A glycine, the one residue with no side chain, lies in a strand amid the methionines of this binding site. It belongs to the target, a chemotaxis phosphatase CheX-like domain-containing protein from Thermodesulfobacteriota, and the sequence shown may be one domain of that protein. The binder is a 94-residue minibinder. Nothing here is measured: a computational model predicts each interface and judges every change in binding.

Target sequence: MDLDLQKQIIDSTQAVFDTMLMMPLTPGMSLAEKVYEFKNSISGMLGFAGEIQGMLTIHCPQEVAFAITSALLGMDVDEVDADVKDTVGEMANMILGGIKDGFTEHGVEINLAVPTVLAGRSYRVSGMDDASWTTVPFYLDEGELLVELKLKAPK

Starting binder: DEDGKEKVQALLRDKNGDVLQEEEGFESEDDDEVEIEIKLSDGTTITIKIKPGDVDDDKVDELFDALFKLFIAQADNPEKVEEALEELLDIIRR

Computed backbone of the complex, before any changes:
């Protein structure tokens, strides 16, 4: 409770989009219900552990992922390929890196795993059902992306 | 795998892109595939392809639970990474 997870998610995500992409985002209210199913999307997942354990996930509709990749690479992108998947994975890495910095400022140290990327027309993402979770939507012209942070209770 | 209807393909590569291990059932050519690309800290890459209409939801839940165990091992307990990976691969083999 000493950490404001919604604020950590918003601050890190906006910093990444401001500094790396120069793309404006509008953060929304954290969601009251989990979102499990995704269509025509790419998701980046990145686990972490240390003084606390958890998982960060970013869910991008493919049009949002195309826009991010185009901004980063400076070229037109119109299909899910290795560049799009790598970009979504790197987005997860950069966002969690900023959250890690926020945790460090509050005296909590974590280590990051390596991103995993999912892509497809229709899929479900589940797991860590006993963890606390915070999901913040972000709005772009191209659509809505979600950033979700799951934490296991500390012992 | 022994079941002709519920197939998951998995392909492991080292950090240089060389194939280390391939777990393969029937090949999917449909555009409704879901692809999962997992990287390990030693550079190994695991690619899993699933056709959602052909895969049991319970097996998908098991797969994600095993995946989360692998992530936690990668971050916190590197000596348990091999065990977690074998659990993941066992689910793919079923």
């Amino acid at each position: 409770m000493d950490l404001d997870l919604q604020k950590q998610i918003i601050d890190s995500t906006q910093a990444v989009f401001d500094t790396m992409l120069m793309m404006p985002l509008t953060p929304g209210m954290s969601l009251a219900e989990k979102v499990y199913e995704f269509k025509n999307s790419i998701s980046g997942m990145l686990g972490f552990a240390g003084e606390i354990q958890g998982m960060l996930t970013i869910h991008c509709p493919q049009e949002v992922a195309f826009a991010i990749t185009s901004a980063l690479l400076g070229m037109d992108v119109d299909e899910v390929d290795a560049d799009v998947k790598d970009t979504v994975g790197e987005m997860a890495n950069m966002i969690l890196g900023g959250i890690k910095d926020g945790f460090t400022e509050h005296g909590v140290e974590i280590n990051l795993a390596v991103p995993t990327v999912l892509a497809g027309r229709s899929y479900r993402v589940s797991g860590m059902d006993d963890a606390s979770w915070t999901t913040v939507p972000f709005y772009l012209d191209e659509g809505e992306l979600l950033v979700e942070l799951k934490l296991k209770a500390p012992k | 795998d022994e079941d002709g209807k519920e197939k998951v393909q998995a392909l492991l590569r080292d950090k240089n892109g060389d194939v280390l291990q391939e777990e393969e059932g029937f090949e999917s050519e449909d555009d409704d595939e879901v692809e999962i690309e997992i990287k390990l800290s030693d550079g190994t890459t695991i690619t899993i392809k699933i056709k959602p209409g052909d895969v049991d939801d319970d097996k998908v839940d098991e797969l994600f639970d095993a995946l989360f165990k692998l992530f936690i091992a990668q971050a916190d307990n590197p000596e348990k990474v091999e065990e977690a990976l074998e659990e993941l691969l066992d689910i793919i083999r079923r």

The glycine is target G47, close to M45 and M55. The binder's first helix lies across this patch, while its first strand pairs, backbone to backbone, with target V117 and A119. All mutations are in the binder, and each mutant is compared with the parent sequence, the best design up to that point.

The first mutant, S41F, alters a loop serine that only grazes target V114. Predicted affinity increases, and the mutant becomes the parent sequence. F41 rests against target A113 and V114, so the gain probably comes from covering nonpolar surface that serine leaves exposed.

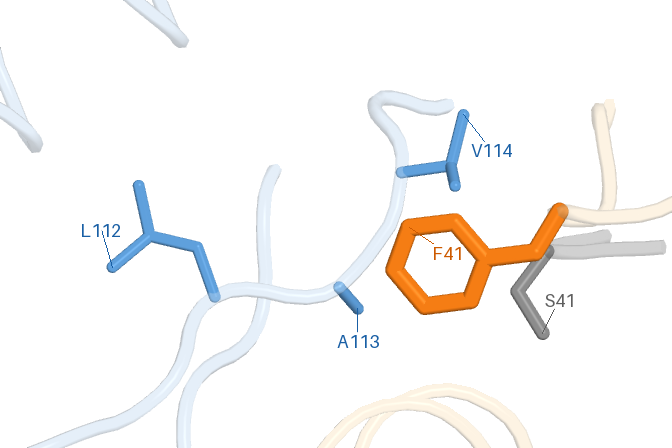
Close-up of S41F with target L112, A113 and V114, showing the old side chain in gray, the new one in orange and target residues in blue. Throughout, dashed lines are the polar contacts of just the one model drawn; the description keeps to bonds found in a majority of the models.

E33R and D57S come as a pair. E33, in a loop, brushes target A119 and G120, and D57, in the helix, leans on target R124. The prediction is essentially unchanged, and neither mutation is kept. R33 stays as peripheral as the glutamate, while S57 makes no lasting contact. Unless the effects cancel, neither side chain contributes much.

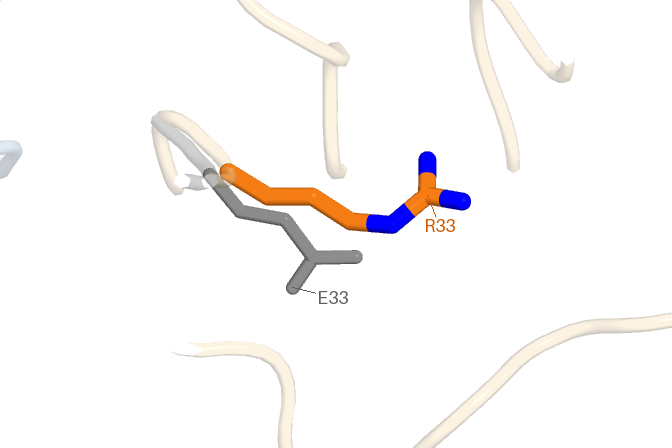
Close-up of E33R, with no target residue near enough to be drawn.

D30L changes a loop residue with no stable target contact, and F71H changes the helix phenylalanine that covers target M45, L46, G47, M55, A113 and T116. This mutant comes out ahead in the prediction, and both mutations enter the parent sequence. L30 is still free of the target. H71 keeps much of the packing, reaches target P115, and forms hydrogen bonds to T116 and the backbone of G47. Glycine leaves its backbone accessible, and a flat ring with polar nitrogens plausibly suits such a spot, although the leucine may share the credit.

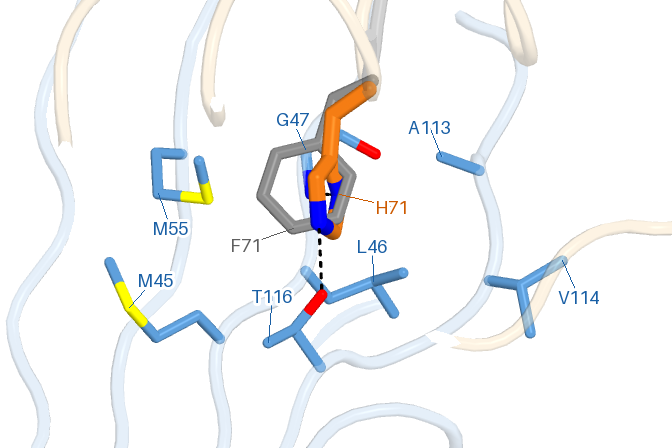
Close-up of F71H with target M45, L46, G47, M55, A113, V114 and T116.

The next mutant combines V34W, E35F and I72N. On the strand, V34 touches target Y123 and E35 forms a salt bridge with target K85; on the helix, I72 meets target A49 and Q53. Predicted affinity holds about level, so the parent sequence stays. W34 adds target L118, F35 lies against K85 with the backbone bond to A119 intact, and N72 hydrogen-bonds to Q53. The new contacts may simply offset those given up.

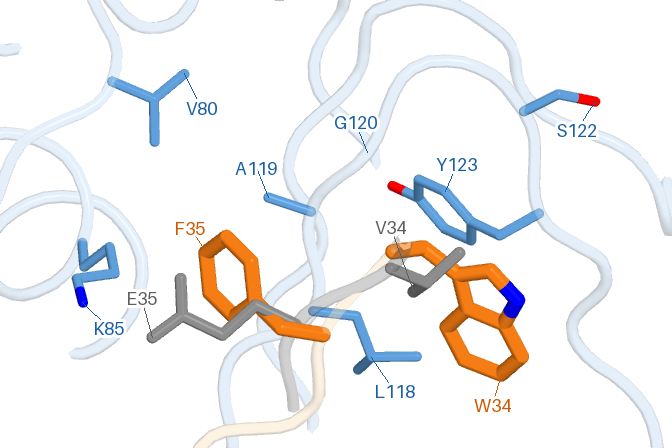
Close-up of E35F and V34W with target V80, K85, L118, A119, G120, S122 and Y123.

I36Q replaces a strand isoleucine that sits against target L118. The mutant falls behind in the prediction and is dropped. Q36 still reaches L118 and also touches target T116, but gains no hydrogen bond to the target. An amide beside a leucine probably gives up water without compensation, and glutamine also favors a strand less than isoleucine does.

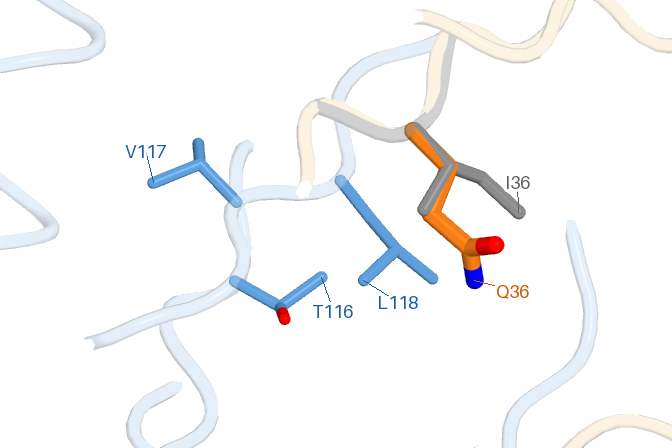
Close-up of I36Q with target T116, V117 and L118.

F68M and H71F both fall in the helix, where F68 contacts target G54, M55, M128 and K152, and H71 bonds to target G47 and T116. Predicted affinity decreases sharply, and the pair is discarded. M68 loses K152, and the restored F71 packs around G47 without the hydrogen bonds. Binder D65 also loses its bond to the backbone of target M128. The result fits a preference for histidine at 71, but removing the ring at 68 could account for much of it.

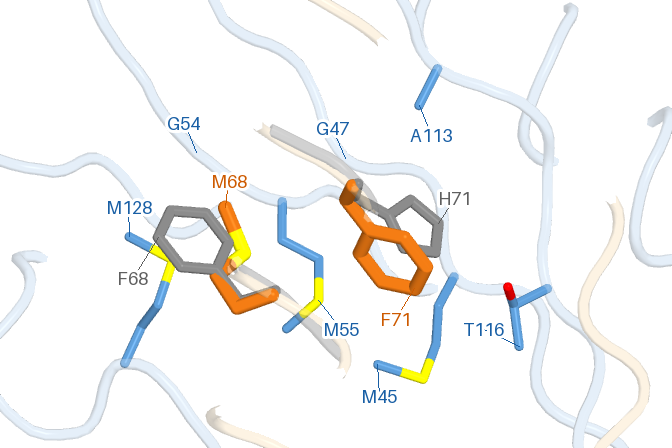
Close-up of H71F and F68M with target M45, G47, G54, M55, A113, T116 and M128.

L40A shortens a strand leucine that has only a glancing contact with target V114. Predicted affinity decreases, and the leucine stays. A40 has no dependable target contact, and although binder Q74 and A75 gain contacts, I36 slips off target L118 and F41 off target A113. The leucine may serve mainly to hold its neighbors in position.

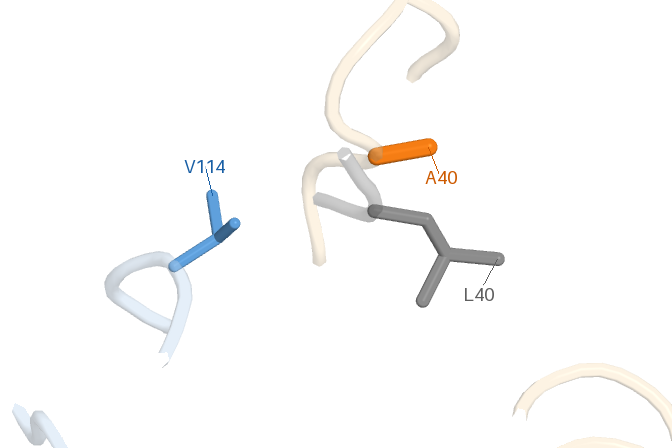
Close-up of L40A with target V114.

D31E and E33D exchange acids in the loop, where D31 lies against target R121 and E33 skims target A119, G120 and R121. The prediction hardly moves, and the parent sequence stands. Both new residues make only faint contact. With the charges preserved, side-chain length seems to matter little at this edge.

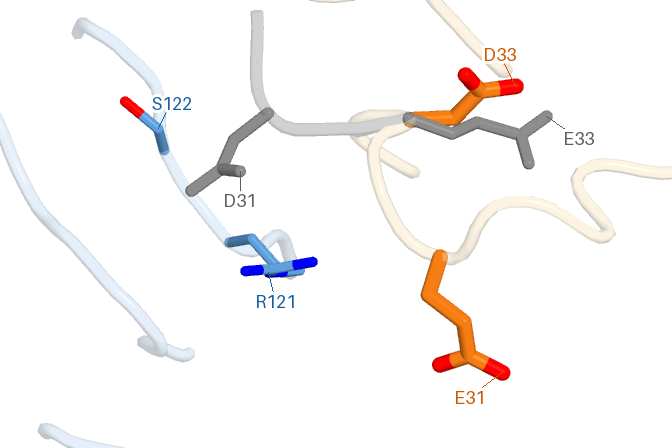
Close-up of E33D and D31E with target R121 and S122.

D31P, E37I and V60Q span loop, strand and helix. D31 touches target R121, E37 bonds to the backbone of target V117 but sits near the like-charged target D86, and V60 scarcely reaches target R124 and S126. The mutant comes out ahead in the prediction and is adopted whole as the parent sequence. I37 keeps the backbone bond and packs against target K85, Q60 settles on R124, and P31 lightly touches target G120 and R121. Relief of repulsion from D86 is an attractive explanation, but better packing or a stiffer loop could also contribute, and no mutation is tested alone.

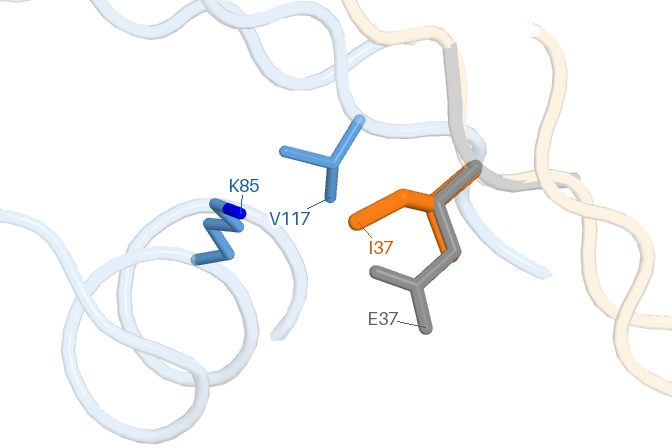
Close-up of E37I with target K85 and V117.

Next come E27L, L67V and Q74D. E27 is a loop residue with no regular target partner; in the helix, L67 contacts target M45 and T116, and Q74 contacts target A113 and V114. Predicted affinity decreases, and none is retained. L27 finds no partner either, while V67 and D74 keep only traces of contact with T116 and V114, respectively. The shorter side chains probably leave gaps along the helix face.

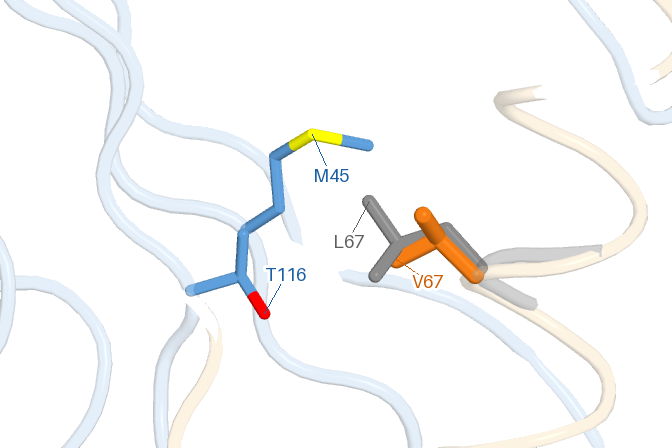
Close-up of L67V with target M45 and T116.

I37Y, H71W and I72V alter the residues that meet target K85, the G47 patch, and target A49 and Q53, in that order. In the prediction this mutant lands far behind and is set aside. Y37 shifts from K85 to target V117, and V72 keeps the isoleucine's partners. W71 still hydrogen-bonds to target T116, but no longer to G47. The larger ring may be unable to place its nitrogen as histidine does, though the other mutations could add to the loss.

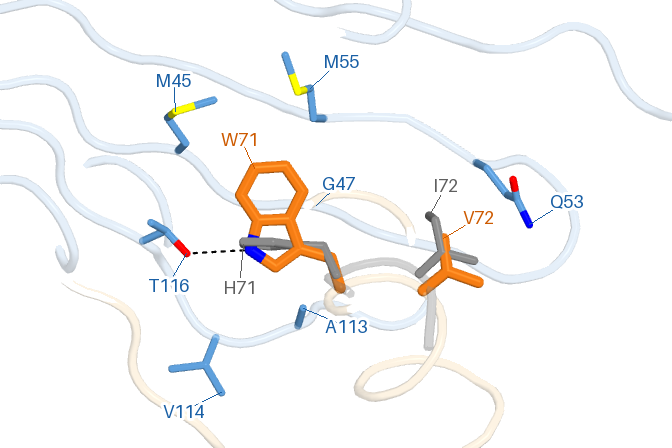
Close-up of H71W and I72V with target M45, G47, Q53, M55, A113, V114 and T116.

D57E lengthens a helix acid that now forms a salt bridge with target R124. Predicted affinity is about the same, and the aspartate remains. E57 all but loses the arginine, while binder Q60 gains a hydrogen bond to it. As the mutant containing D57S also suggests, this position appears tolerant.

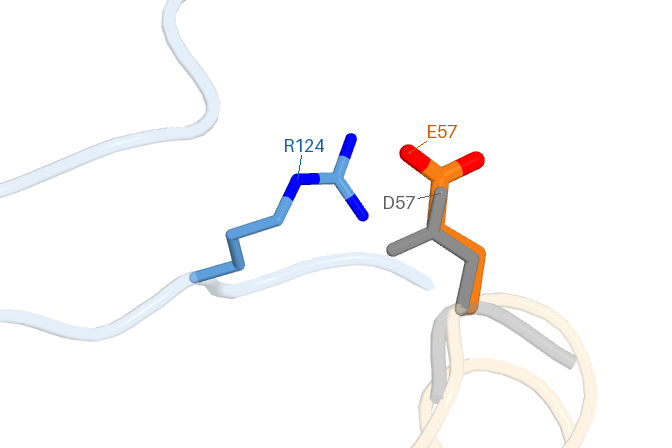
Close-up of D57E with target R124.

L30P, L67I and H71Q are tried together. In the current parent sequence, L30 nestles against target N40, V80 and G120 and makes a backbone hydrogen bond to target R121; L67 meets target M45 and T116, and H71 sits over target G47. The mutant comes out behind in the prediction and is not kept. P30 loses hold of the target, and I67 merely brushes T116. Q71, however, hydrogen-bonds to T116 and to the backbones of target M45, G47 and V114. Either these bonds cannot replace the ring, or the loss of the leucines outweighs them.

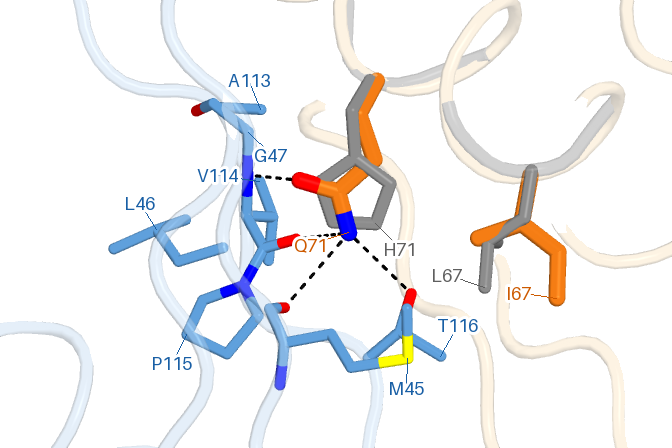
Close-up of H71Q and L67I with target M45, L46, G47, A113, V114, P115 and T116.

E27K reverses the charge of a loop residue that has no settled contact with the target. Predicted affinity shows no real change, and the parent sequence is left as it is. K27 just reaches target Q62, and binder P31 gains a backbone bond to target R121. The position is probably too exposed for its charge to count.

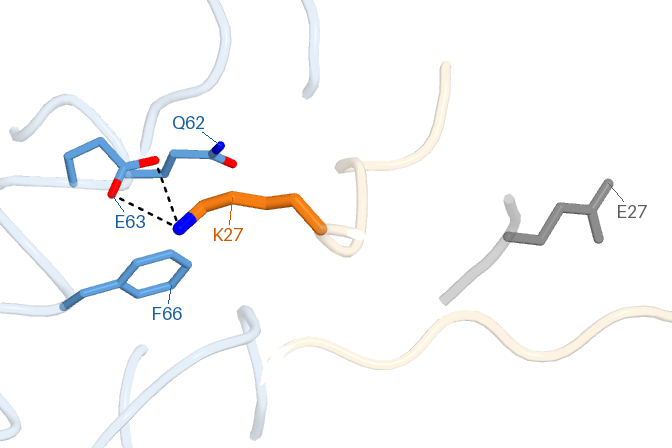
Close-up of E27K, with the old binder laid onto the new pose, showing target Q62, E63 and F66.

Another mutant carries S28H, I38M and F64R. S28 in the loop and I38 in the strand lightly touch target R121 and T116, respectively, whereas F64 in the helix is surrounded by target M45, L118, R124, V125 and S126. Predicted affinity decreases steeply, and the mutant is rejected. H28 makes no stable contact and M38 packs on T116. R64 abandons the nonpolar residues for target S126 and G127, bonding to the latter's backbone, while binder D61 and D65 lose their hydrogen bonds to the same loop. Vacating the phenylalanine's hydrophobic seat is the likeliest cause, though it is not isolated.

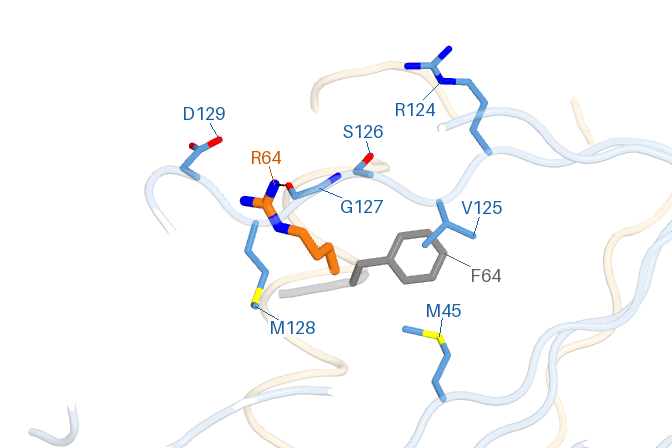
Close-up of F64R with target M45, R124, V125, S126, G127, M128 and D129.

H71T, on its own, replaces the ring that packs on target L46, G47, M55, A113 and P115 and bonds to G47 and T116. The mutant comes out far behind in the prediction, so histidine is retained. T71 keeps the bond to the G47 backbone but touches nothing else, and binder F64 loses target M45. That hydrogen bond is apparently insufficient without a side chain large enough to fill the space around it.

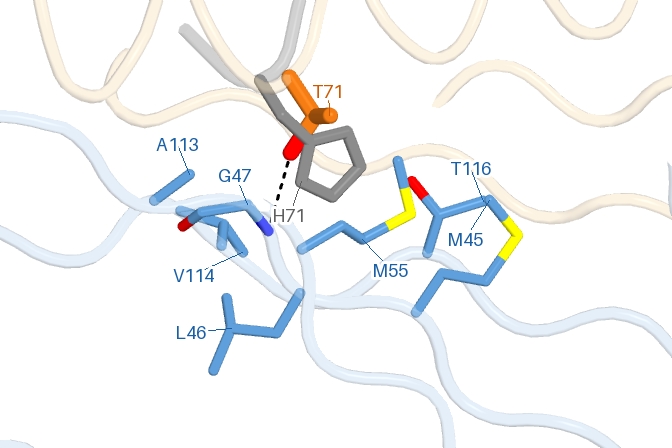
Close-up of H71T with target M45, L46, G47, M55, A113, V114 and T116.

K39P and K49N remove two lysines: K39, on the first strand, forms a salt bridge with target D86, and K49, on the second, has no persistent target contact. Predicted affinity decreases, and both lysines stay. P39 rests on target V114, while N49 remains out of contact. The lost salt bridge may be responsible, as may proline's poor fit to a strand.

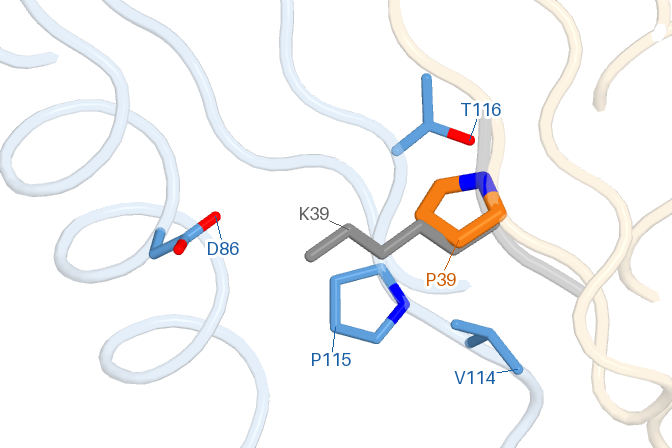
Close-up of K39P with target D86, V114, P115 and T116.

E29D, E35P and I38K act on the loop and first strand. E29 grazes target D78, E79 and V80, E35 pairs with target K85 and the backbone of A119, and I38 only brushes target T116. The prediction puts this mutant far behind, and it is dropped. D29 loses contact, P35 keeps the backbone bond but not the salt bridge, and K38 bonds to the backbone of target V114. Binder D32, I37 and F41 also lose contacts. Since the mutant containing E35F gives up the same salt bridge at no net predicted cost, distortion of the strand by proline or by the new lysine seems more likely.

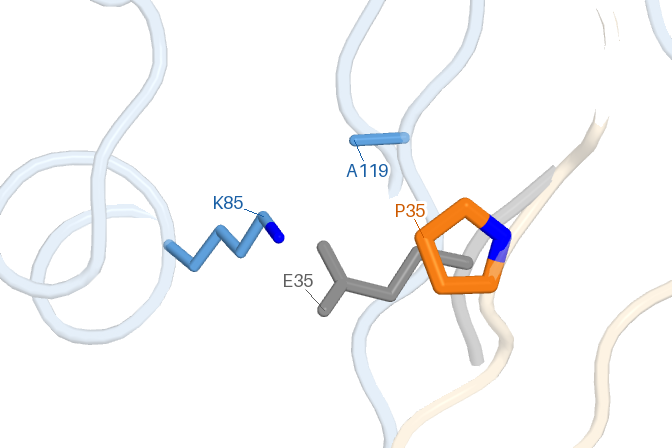
Close-up of E35P with target K85 and A119.

The best design overall is the parent sequence carrying D30L, D31P, E37I, S41F, V60Q and F71H. It comes out far ahead of the starting binder in the prediction, and its interface is modelled with confidence.

Final binder: DEDGKEKVQALLRDKNGDVLQEEEGFESELPDEVEIIIKLFDGTTITIKIKPGDVDDDKQDELFDALFKLHIAQADNPEKVEEALEELLDIIRR

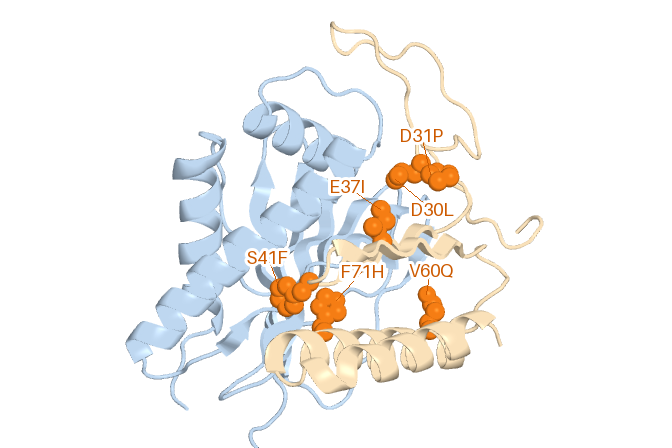
The whole final complex, with the target in pale blue, the binder in pale orange and side chains that differ from the start as orange spheres.

For this target, the predictions favor a helix that covers the G47 patch beside a strand paired with V117 and A119. At binder position 71 they favor histidine, which combines close packing with hydrogen bonds to target G47 and T116. Threonine is a poor substitute, and mutants bearing phenylalanine, tryptophan or glutamine there also trail, though each carries other mutations. Combined mutants likewise point to aromatic rings at binder 64 and 68, and to leucine at 67, against the target's methionines.

Along the strand, the predictions favor hydrophobic I36 against target L118, L40 as a probable support, and F41 over target A113 and V114. Less certainly, they favor a nonpolar residue at binder 37, near target K85 and D86, and a lysine at 39 to pair with D86. Binder positions 27, 33 and 57 appear forgiving. The changes to avoid are proline in the pairing strand, polar or charged side chains in the hydrophobic seats at 36 and 64, and shorter side chains where the helix meets the target most closely.